# A minibinder against a MazG catalytic core domain

The surface covered by this binder is a mostly helical stretch of the NTP pyrophosphohydrolase MazG putative catalytic core domain-containing protein from Bacillota. The target sequence may represent one domain of that protein, and the binder is a helical minibinder of 81 residues.

Target sequence: MKENLLKIINHYGVNAQQRQLAEEVFELQEAITLIDKDGAMVDSEFEDRKAHIAEEIADVTVIISQFIHYYGLDEVEIYKIADYKIKRQLERIKNE

Starting binder: MKLEEAKEELERLKVEIGELIDGFEAKGDKELKKDAENLQDMQERVQRYVEEDEPNPKIYLPLLNLVIQSKKNLVKELEAA

Folding the sequences together gives this model.
């Protein structure tokens, strides 16, 4: 997987993949905000919208992974940073 | 940002994105012209959310902010090209 991700970003270039990331983030943001549009939704519409969110998450994840490997970043260290941020956010919620 | 301010910003974005498309076309940059056309589609989608019978700022404001930032990035690319 790492080799294939590097092939993609090395082919298009960092600037092109930054612009692609912006497009995928737009699509994901739109998909998330639309899941509860109008407030009343039948179960089949909700499952379709949830599946679309998963698709957009996958698109963003693929591009993020390209940058992780392109910059030689360590996924374990990124996960540790995310863990600190999660714990910090839980403290903020507790103090609300 | 109030609805009218969002509408005014969208009109400015429409003009600026059109200028980006024309600028990248004049420089022969097919890749960046395509990126500007994708941004034009994004702007049009936000425009439609703002034009709904009861526009919801929880939907259009985050998307508008993304279009604004993407536009700024393409302006930098046109100036560098």

Every structure and binding effect described here is computed, not measured. Each variant is made from the best design so far, called the reference, and is compared with it. The first reference is the starting binder, which the model cannot place on the target with confidence.

## Binder helices 2 and 3

M42->P, in binder helix 2, is predicted to diminish binding. Neither design docks reliably, so there are no contacts to compare. Proline lacks the backbone hydrogen that helical hydrogen bonding needs, and it may distort the helix here.

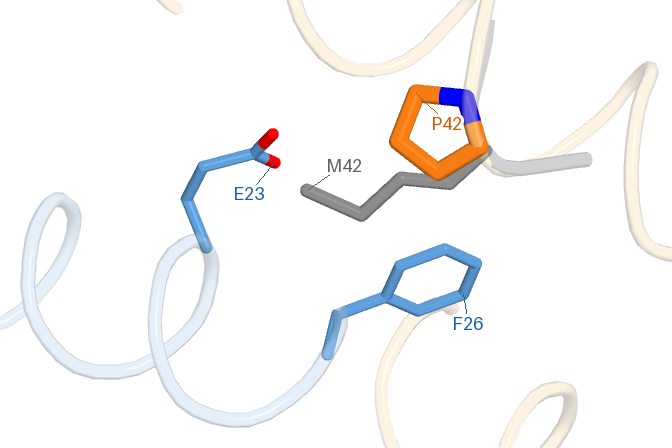
M42->P is shown with target E23 and F26, with the old side chain in gray, the new one in orange and target residues in blue. Only one of the repeated predictions is pictured each time, with dashes for its possible hydrogen bonds; a bond that most other predictions lack is treated as absent in the text.

L32->A, near the start of the same helix, ranks lower than the reference. Alanine gives up most of leucine's hydrophobic surface, but with the placement still uncertain, the result cannot be traced to a lost contact.

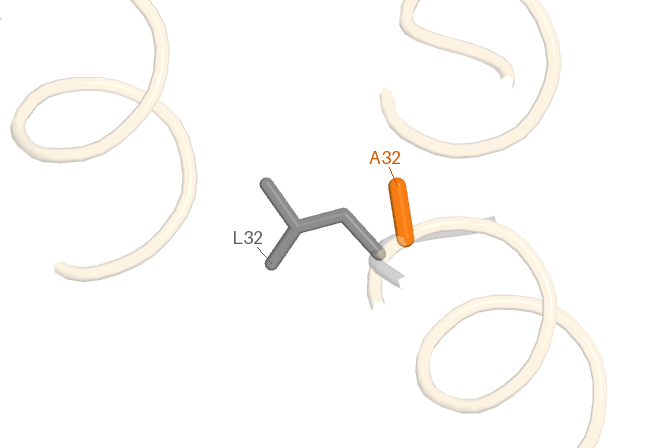
L32->A is shown with the old binder laid onto the new pose and no target residue near enough to draw.

With M42->T, the binder is less likely to bind, by the model, and its position on the target remains unresolved. Threonine is short and branches next to the backbone, so it may offer both less reach and less helix stability than methionine.

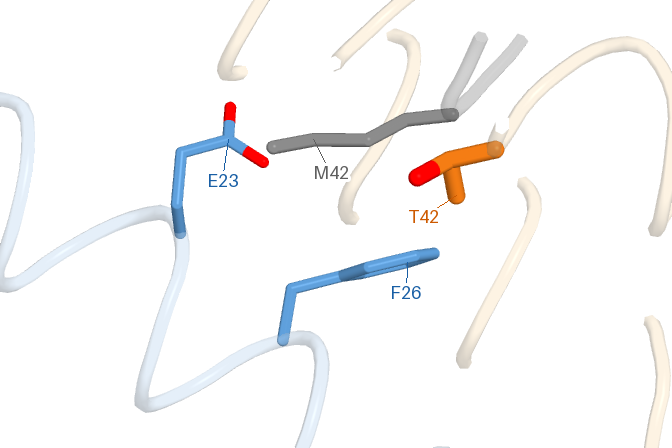
M42->T is shown with target E23 and F26.

L66->W, in binder helix 3, is predicted to be deleterious. Tryptophan offers more surface than leucine but needs room for a rigid double ring. No dependable complex emerges to show whether crowding is the cause.

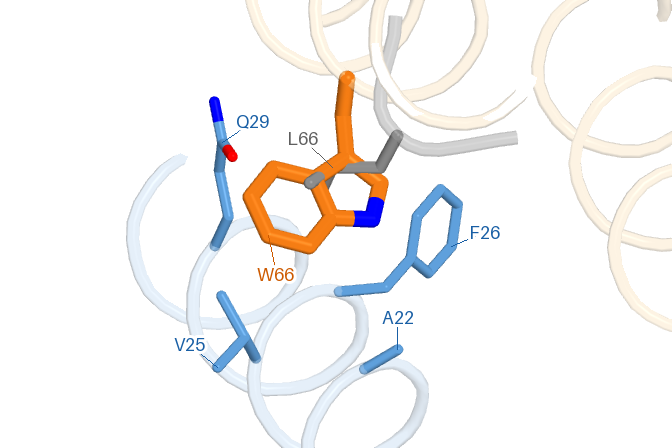
L66->W is shown with target A22, V25, F26 and Q29.

R45->Q, in helix 2, ranks lower. Glutamine removes a positive charge that could complement the target's glutamates, although the docking is too uncertain to confirm this. The starting binder remains the reference.

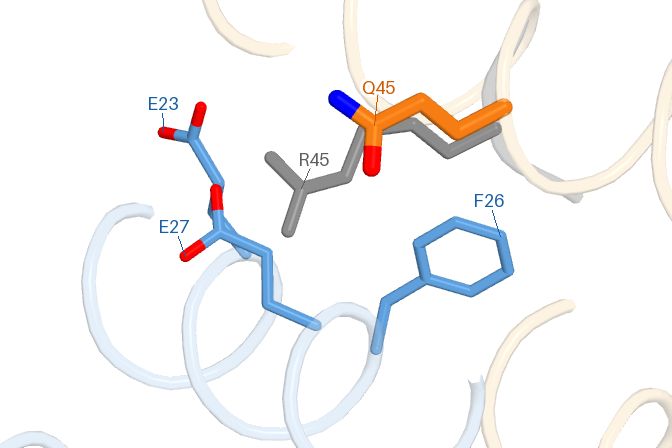
R45->Q is shown with target E23, F26 and E27, with the old binder laid onto the new pose.

M42->R is predicted to boost binding and becomes the reference. The model now places the binder with confidence, and its R42 lies against target E23 and F26. Arginine has a long stem and a flat, positively charged tip, which plausibly suit an aromatic ring beside an acid. The modelled contact with E23 is packing rather than a salt bridge. Methionine, proline and threonine all lack this combination of reach and charge.

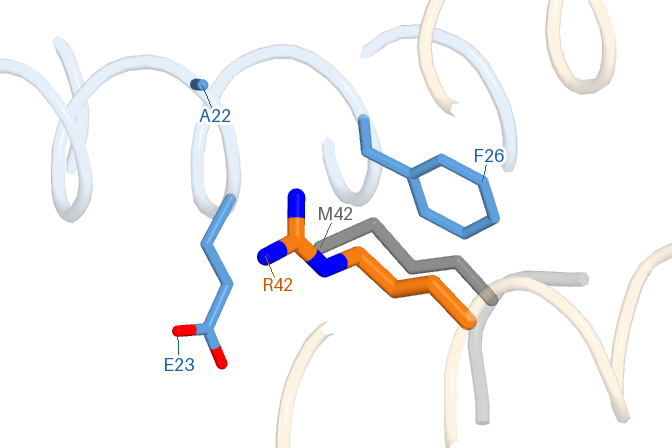
M42->R is shown with target A22, E23 and F26.

## The ends of the site: target R19 and K37

L32->I ranks higher and is carried forward along with R42. Leucine and isoleucine both rest against target R19, whose hydrocarbon stem can accept a nonpolar neighbor. In the variant, binder E77 on helix 3 also comes into contact with R19. The different branching of isoleucine may seat this end of the binder more snugly, whereas the alanine tried on the starting binder may have been too small.

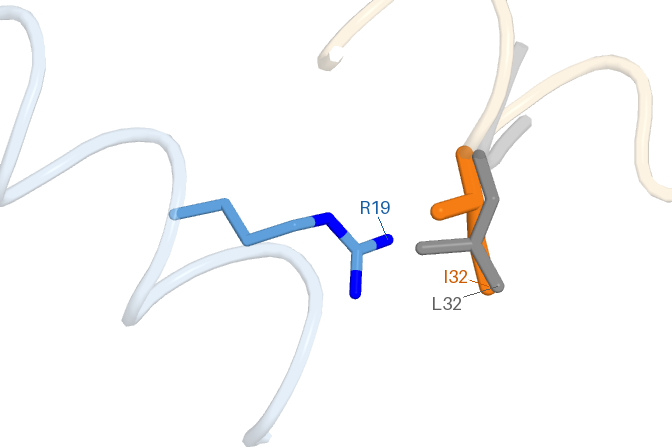
L32->I is shown with target R19.

N56->F, in the loop between binder helices 2 and 3, is predicted to be beneficial and joins the reference. Asparagine makes no consistent contact with the target, while phenylalanine lies against target D36 and K37. Binder I59 also gains a contact with target L34. The larger side chain appears to extend the interface toward the loop that follows the target helix.

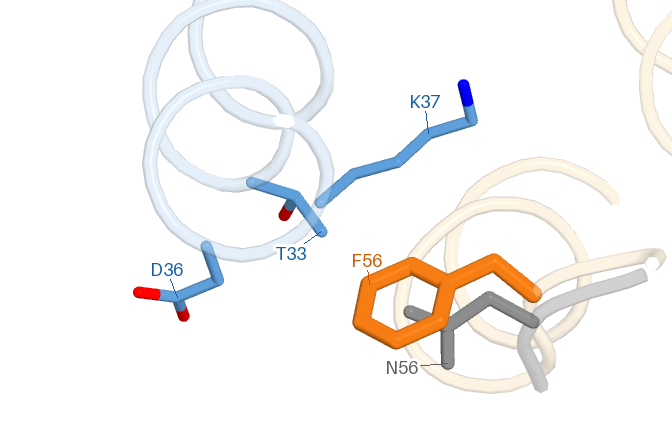
N56->F is shown with target T33, D36 and K37.

## Binder helix 2 along the target helix

The variant E31->P + R42->I + Y49->H is far less likely to bind, by the model. In the reference, binder E31 has no regular partner, R42 meets target E23 and F26, and binder Y49 hydrogen-bonds to target E30 while covering E30 and L34. The variant can no longer be placed reliably. A proline in the helix, the loss of arginine and a smaller ring could each contribute, and their effects cannot be separated.

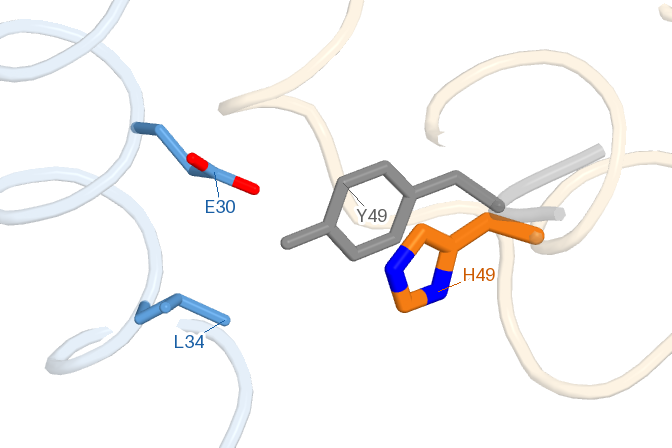
Y49->H is shown with target E30 and L34, with the variant laid onto the earlier design's pose.

R45->N is predicted to diminish binding sharply. Binder R45 forms salt bridges with target E27 and E30, whereas asparagine manages only a hydrogen bond to E30. Farther along, binder E52 loses its salt bridge to target K37, and binder F56 leaves D36 and K37, although binder Y60 gains contact with target T33. A short, neutral side chain seems a poor substitute for a long, positive one opposite these glutamates.

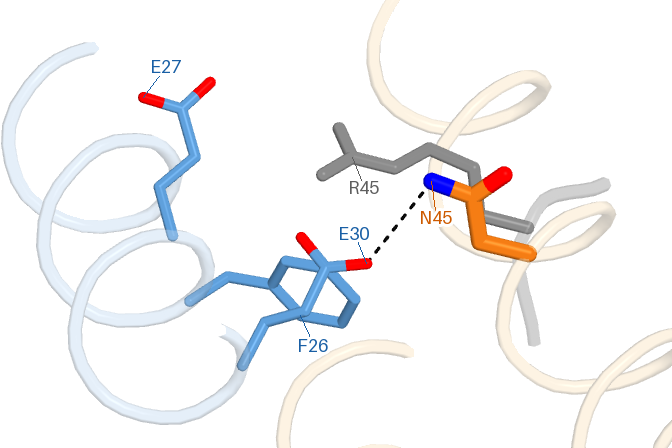
R45->N is shown with target F26, E27 and E30.

I32->N ranks far lower than the reference. Binder I32 only grazes target R19 in this comparison, yet with asparagine the whole docking becomes uncertain. So light a contact does not explain so large an effect. Taken with the alanine and isoleucine results, it suggests that position 32 needs a sizeable hydrophobic residue, perhaps partly to support the binder's own fold.

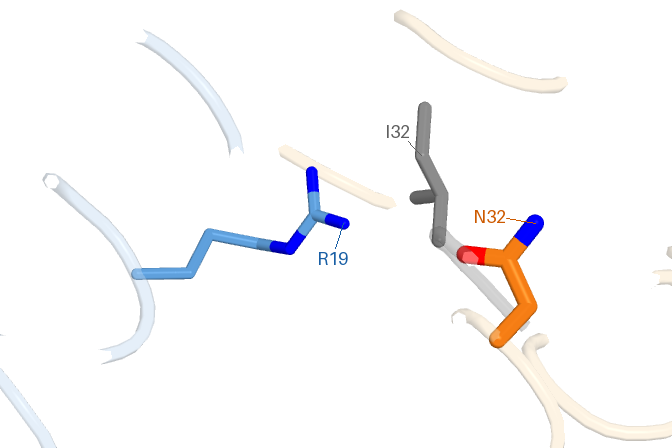
I32->N is shown with target R19.

Y49->L is predicted to be deleterious. Tyrosine lays its ring over target E30 and L34 and hydrogen-bonds to E30, while leucine merely brushes L34 and K37. Binder F56 also loses target D36 and K37, and binder I59 loses L34. Hydrophobicity alone appears insufficient at position 49, where tyrosine supplies both a broad surface and a polar tip. The reference still carries just R42, I32 and F56 as changes from the start.

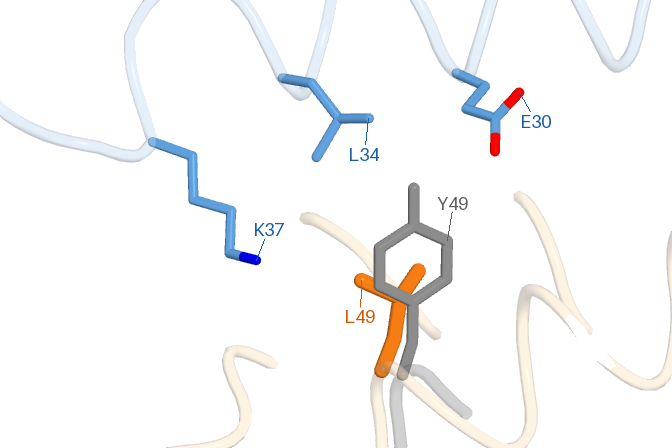
Y49->L is shown with target E30, L34 and K37.

## The center of the site: target F26 and Q29

The helix 3 mutation P62->T makes binding less likely, by the model. Both residues touch target Q29, so the local contact does not explain the result. Elsewhere the contacts rearrange: binder D53 replaces E52 as the salt-bridge partner of target K37, and binder Y60 reaches target T33. At the same time, binder R45 lets go of target E27, and binder F56 of target D36. Proline may help shape this part of helix 3 in a way that threonine does not.

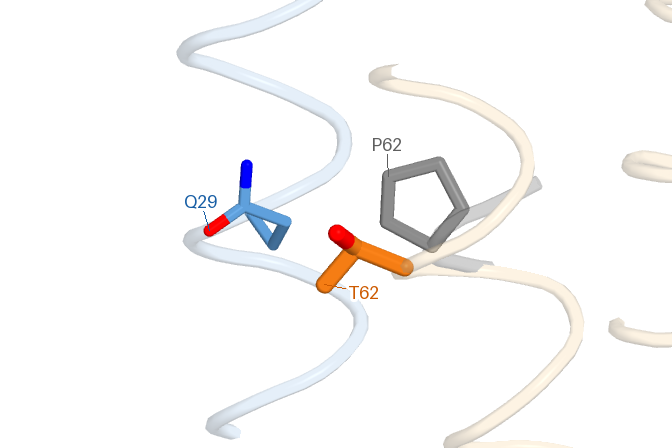
P62->T is shown with target Q29.

V46->L, in helix 2, is predicted to be strongly deleterious. Binder V46 sits against target F26, and with leucine the model finds no dependable binding arrangement. Leucine is only one carbon larger, but it branches farther from the backbone. The likely reading is that the fit around the F26 ring leaves little room for a different shape.

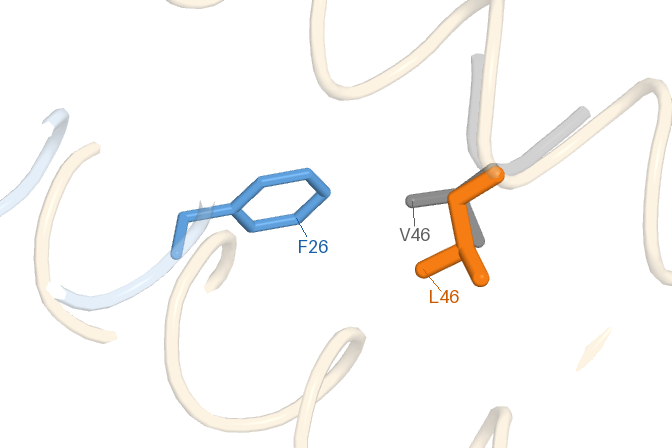
V46->L is shown with target F26.

## The rim of the interface

E31->V is predicted to be neutral and is not kept. Binder E31 has no lasting target contact, and valine only skims target R19, which fits a peripheral position. The rearrangement seen with P62->T recurs, including the switch from binder E52 to D53 at target K37. Since it accompanies different outcomes, that rearrangement alone says little about predicted binding.

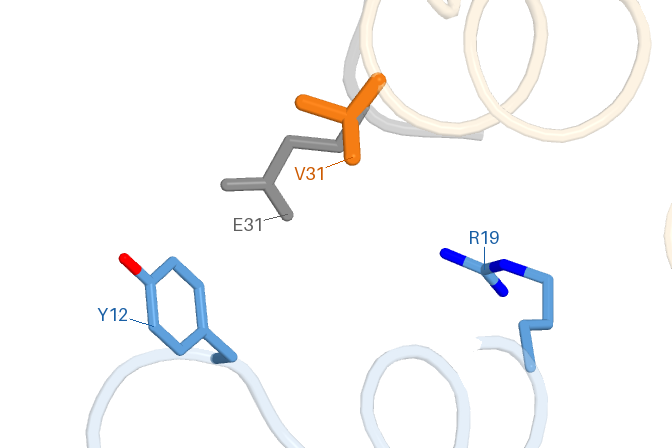
E31->V is shown with target Y12 and R19.

The variant D41->S + P57->Y + I59->D ranks higher, and all three mutations enter the reference. Binder positions 41, in helix 2, and 57, in helix 3, have no consistent target contact before or after. At position 59, isoleucine rests against target T33, L34 and K37, whereas aspartate keeps only K37 and forms a salt bridge with it.

The same rearrangement appears again, so binder D53 and D59 now both pair with target K37, and binder Y60 covers target T33. Placing acids around the lysine is a plausible source of the gain, but no variant isolates I59->D, and the other two mutations may act through the binder's own structure.

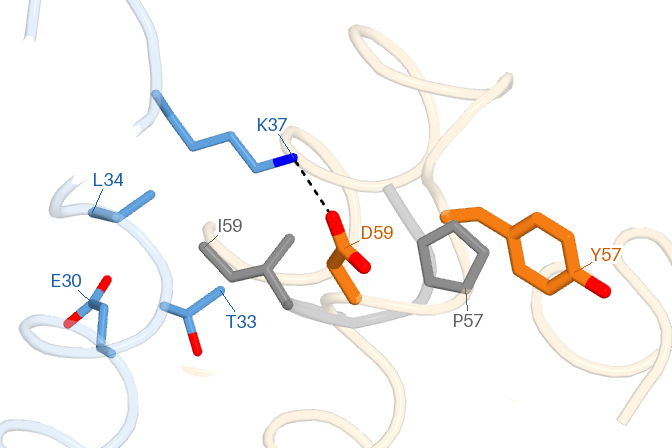
I59->D and P57->Y are shown with target E30, T33, L34 and K37.

## Target E30 and the surrounding face

R45->K ranks about level with the reference, which keeps its arginine. By this stage binder R45 bridges only to target E30. Lysine preserves that salt bridge and also lies along E30, while binder P62 picks up contact with target Q29. Set beside the asparagine result, this suggests that position 45 depends on length and positive charge more than on arginine's particular tip.

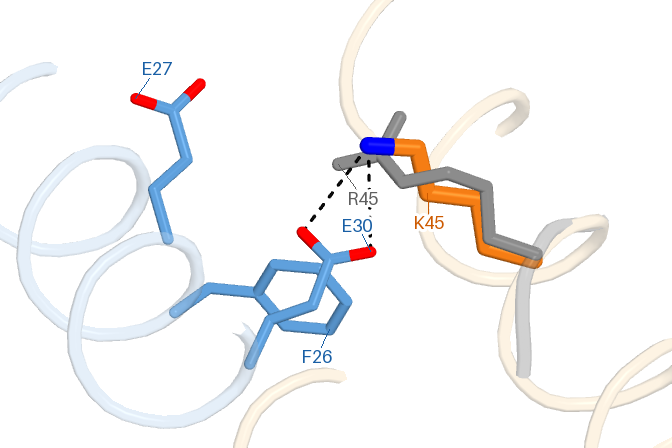
R45->K is shown with target F26, E27 and E30.

The variant I32->M + Y49->W + L66->R is predicted to diminish binding greatly. All three positions touch the target in the reference: binder I32 meets R19, Y49 engages E30 and L34, and L66 lies against F26 and Q29. After the mutations, the model cannot settle on a placement. A charge in the hydrophobic cluster around target F26 could be costly, as could the bulk of tryptophan or the flexibility of methionine, but no single mutation can be blamed.

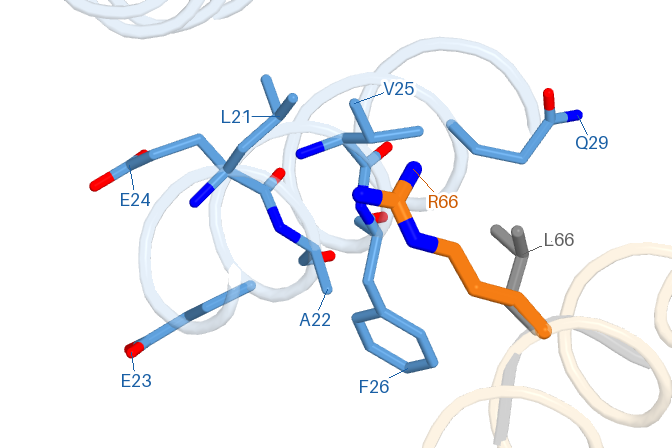
L66->R is shown with target residues including A22, V25, F26 and Q29, with the variant laid onto the earlier design's pose.

## The whole interface

The best design overall carries L32->I + D41->S + M42->R + N56->F + P57->Y + I59->D. It ranks far higher than the starting binder, and its interface is predicted with confidence.

Final binder: MKLEEAKEELERLKVEIGELIDGFEAKGDKEIKKDAENLQSRQERVQRYVEEDEPFYKDYLPLLNLVIQSKKNLVKELEAA

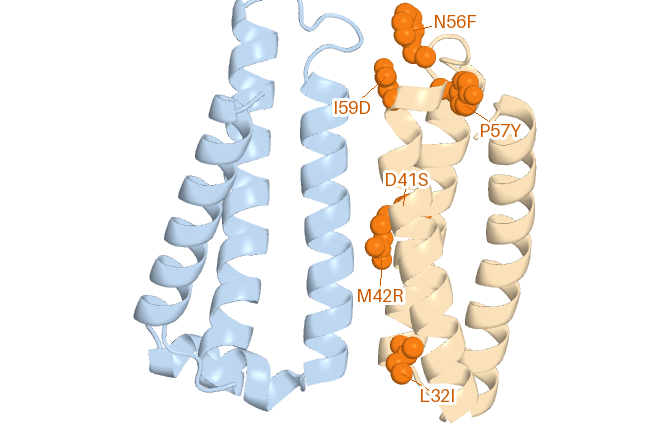
The final complex is shown with the target in pale blue, the binder in pale orange and the side chains that differ from the start as orange spheres.

The predictions favor a binder that surrounds target F26 with closely fitting hydrophobic side chains. Binder V46, L63, L66 and V67 do this, with the leucines also reaching target Q29, although positions 63 and 67 are untested. Beside this cluster, the model prefers arginine at binder position 42, against target E23 and F26. Target E30 is best served by a long positive residue at binder position 45, either arginine or lysine, and by tyrosine at 49, which also covers target L34.

At each end of the site, the favored design pairs a basic target residue with acids. Target R19 forms salt bridges with binder D35 and E77 and rests against the hydrophobic I32. Target K37 pairs with binder D53 and D59, while binder Y60 covers nearby target T33. Phenylalanine at binder position 56 is favored when introduced, though it is not among the steady contacts of the final complex.

The predictions argue against a small or polar residue at binder position 32, proline or threonine at 42, a neutral amide at 45, leucine at 46 or 49, and threonine at 62. Tryptophan at 66 is also disfavored, at least in the starting binder. Near target F26, even a conservative increase in size can carry a large predicted cost.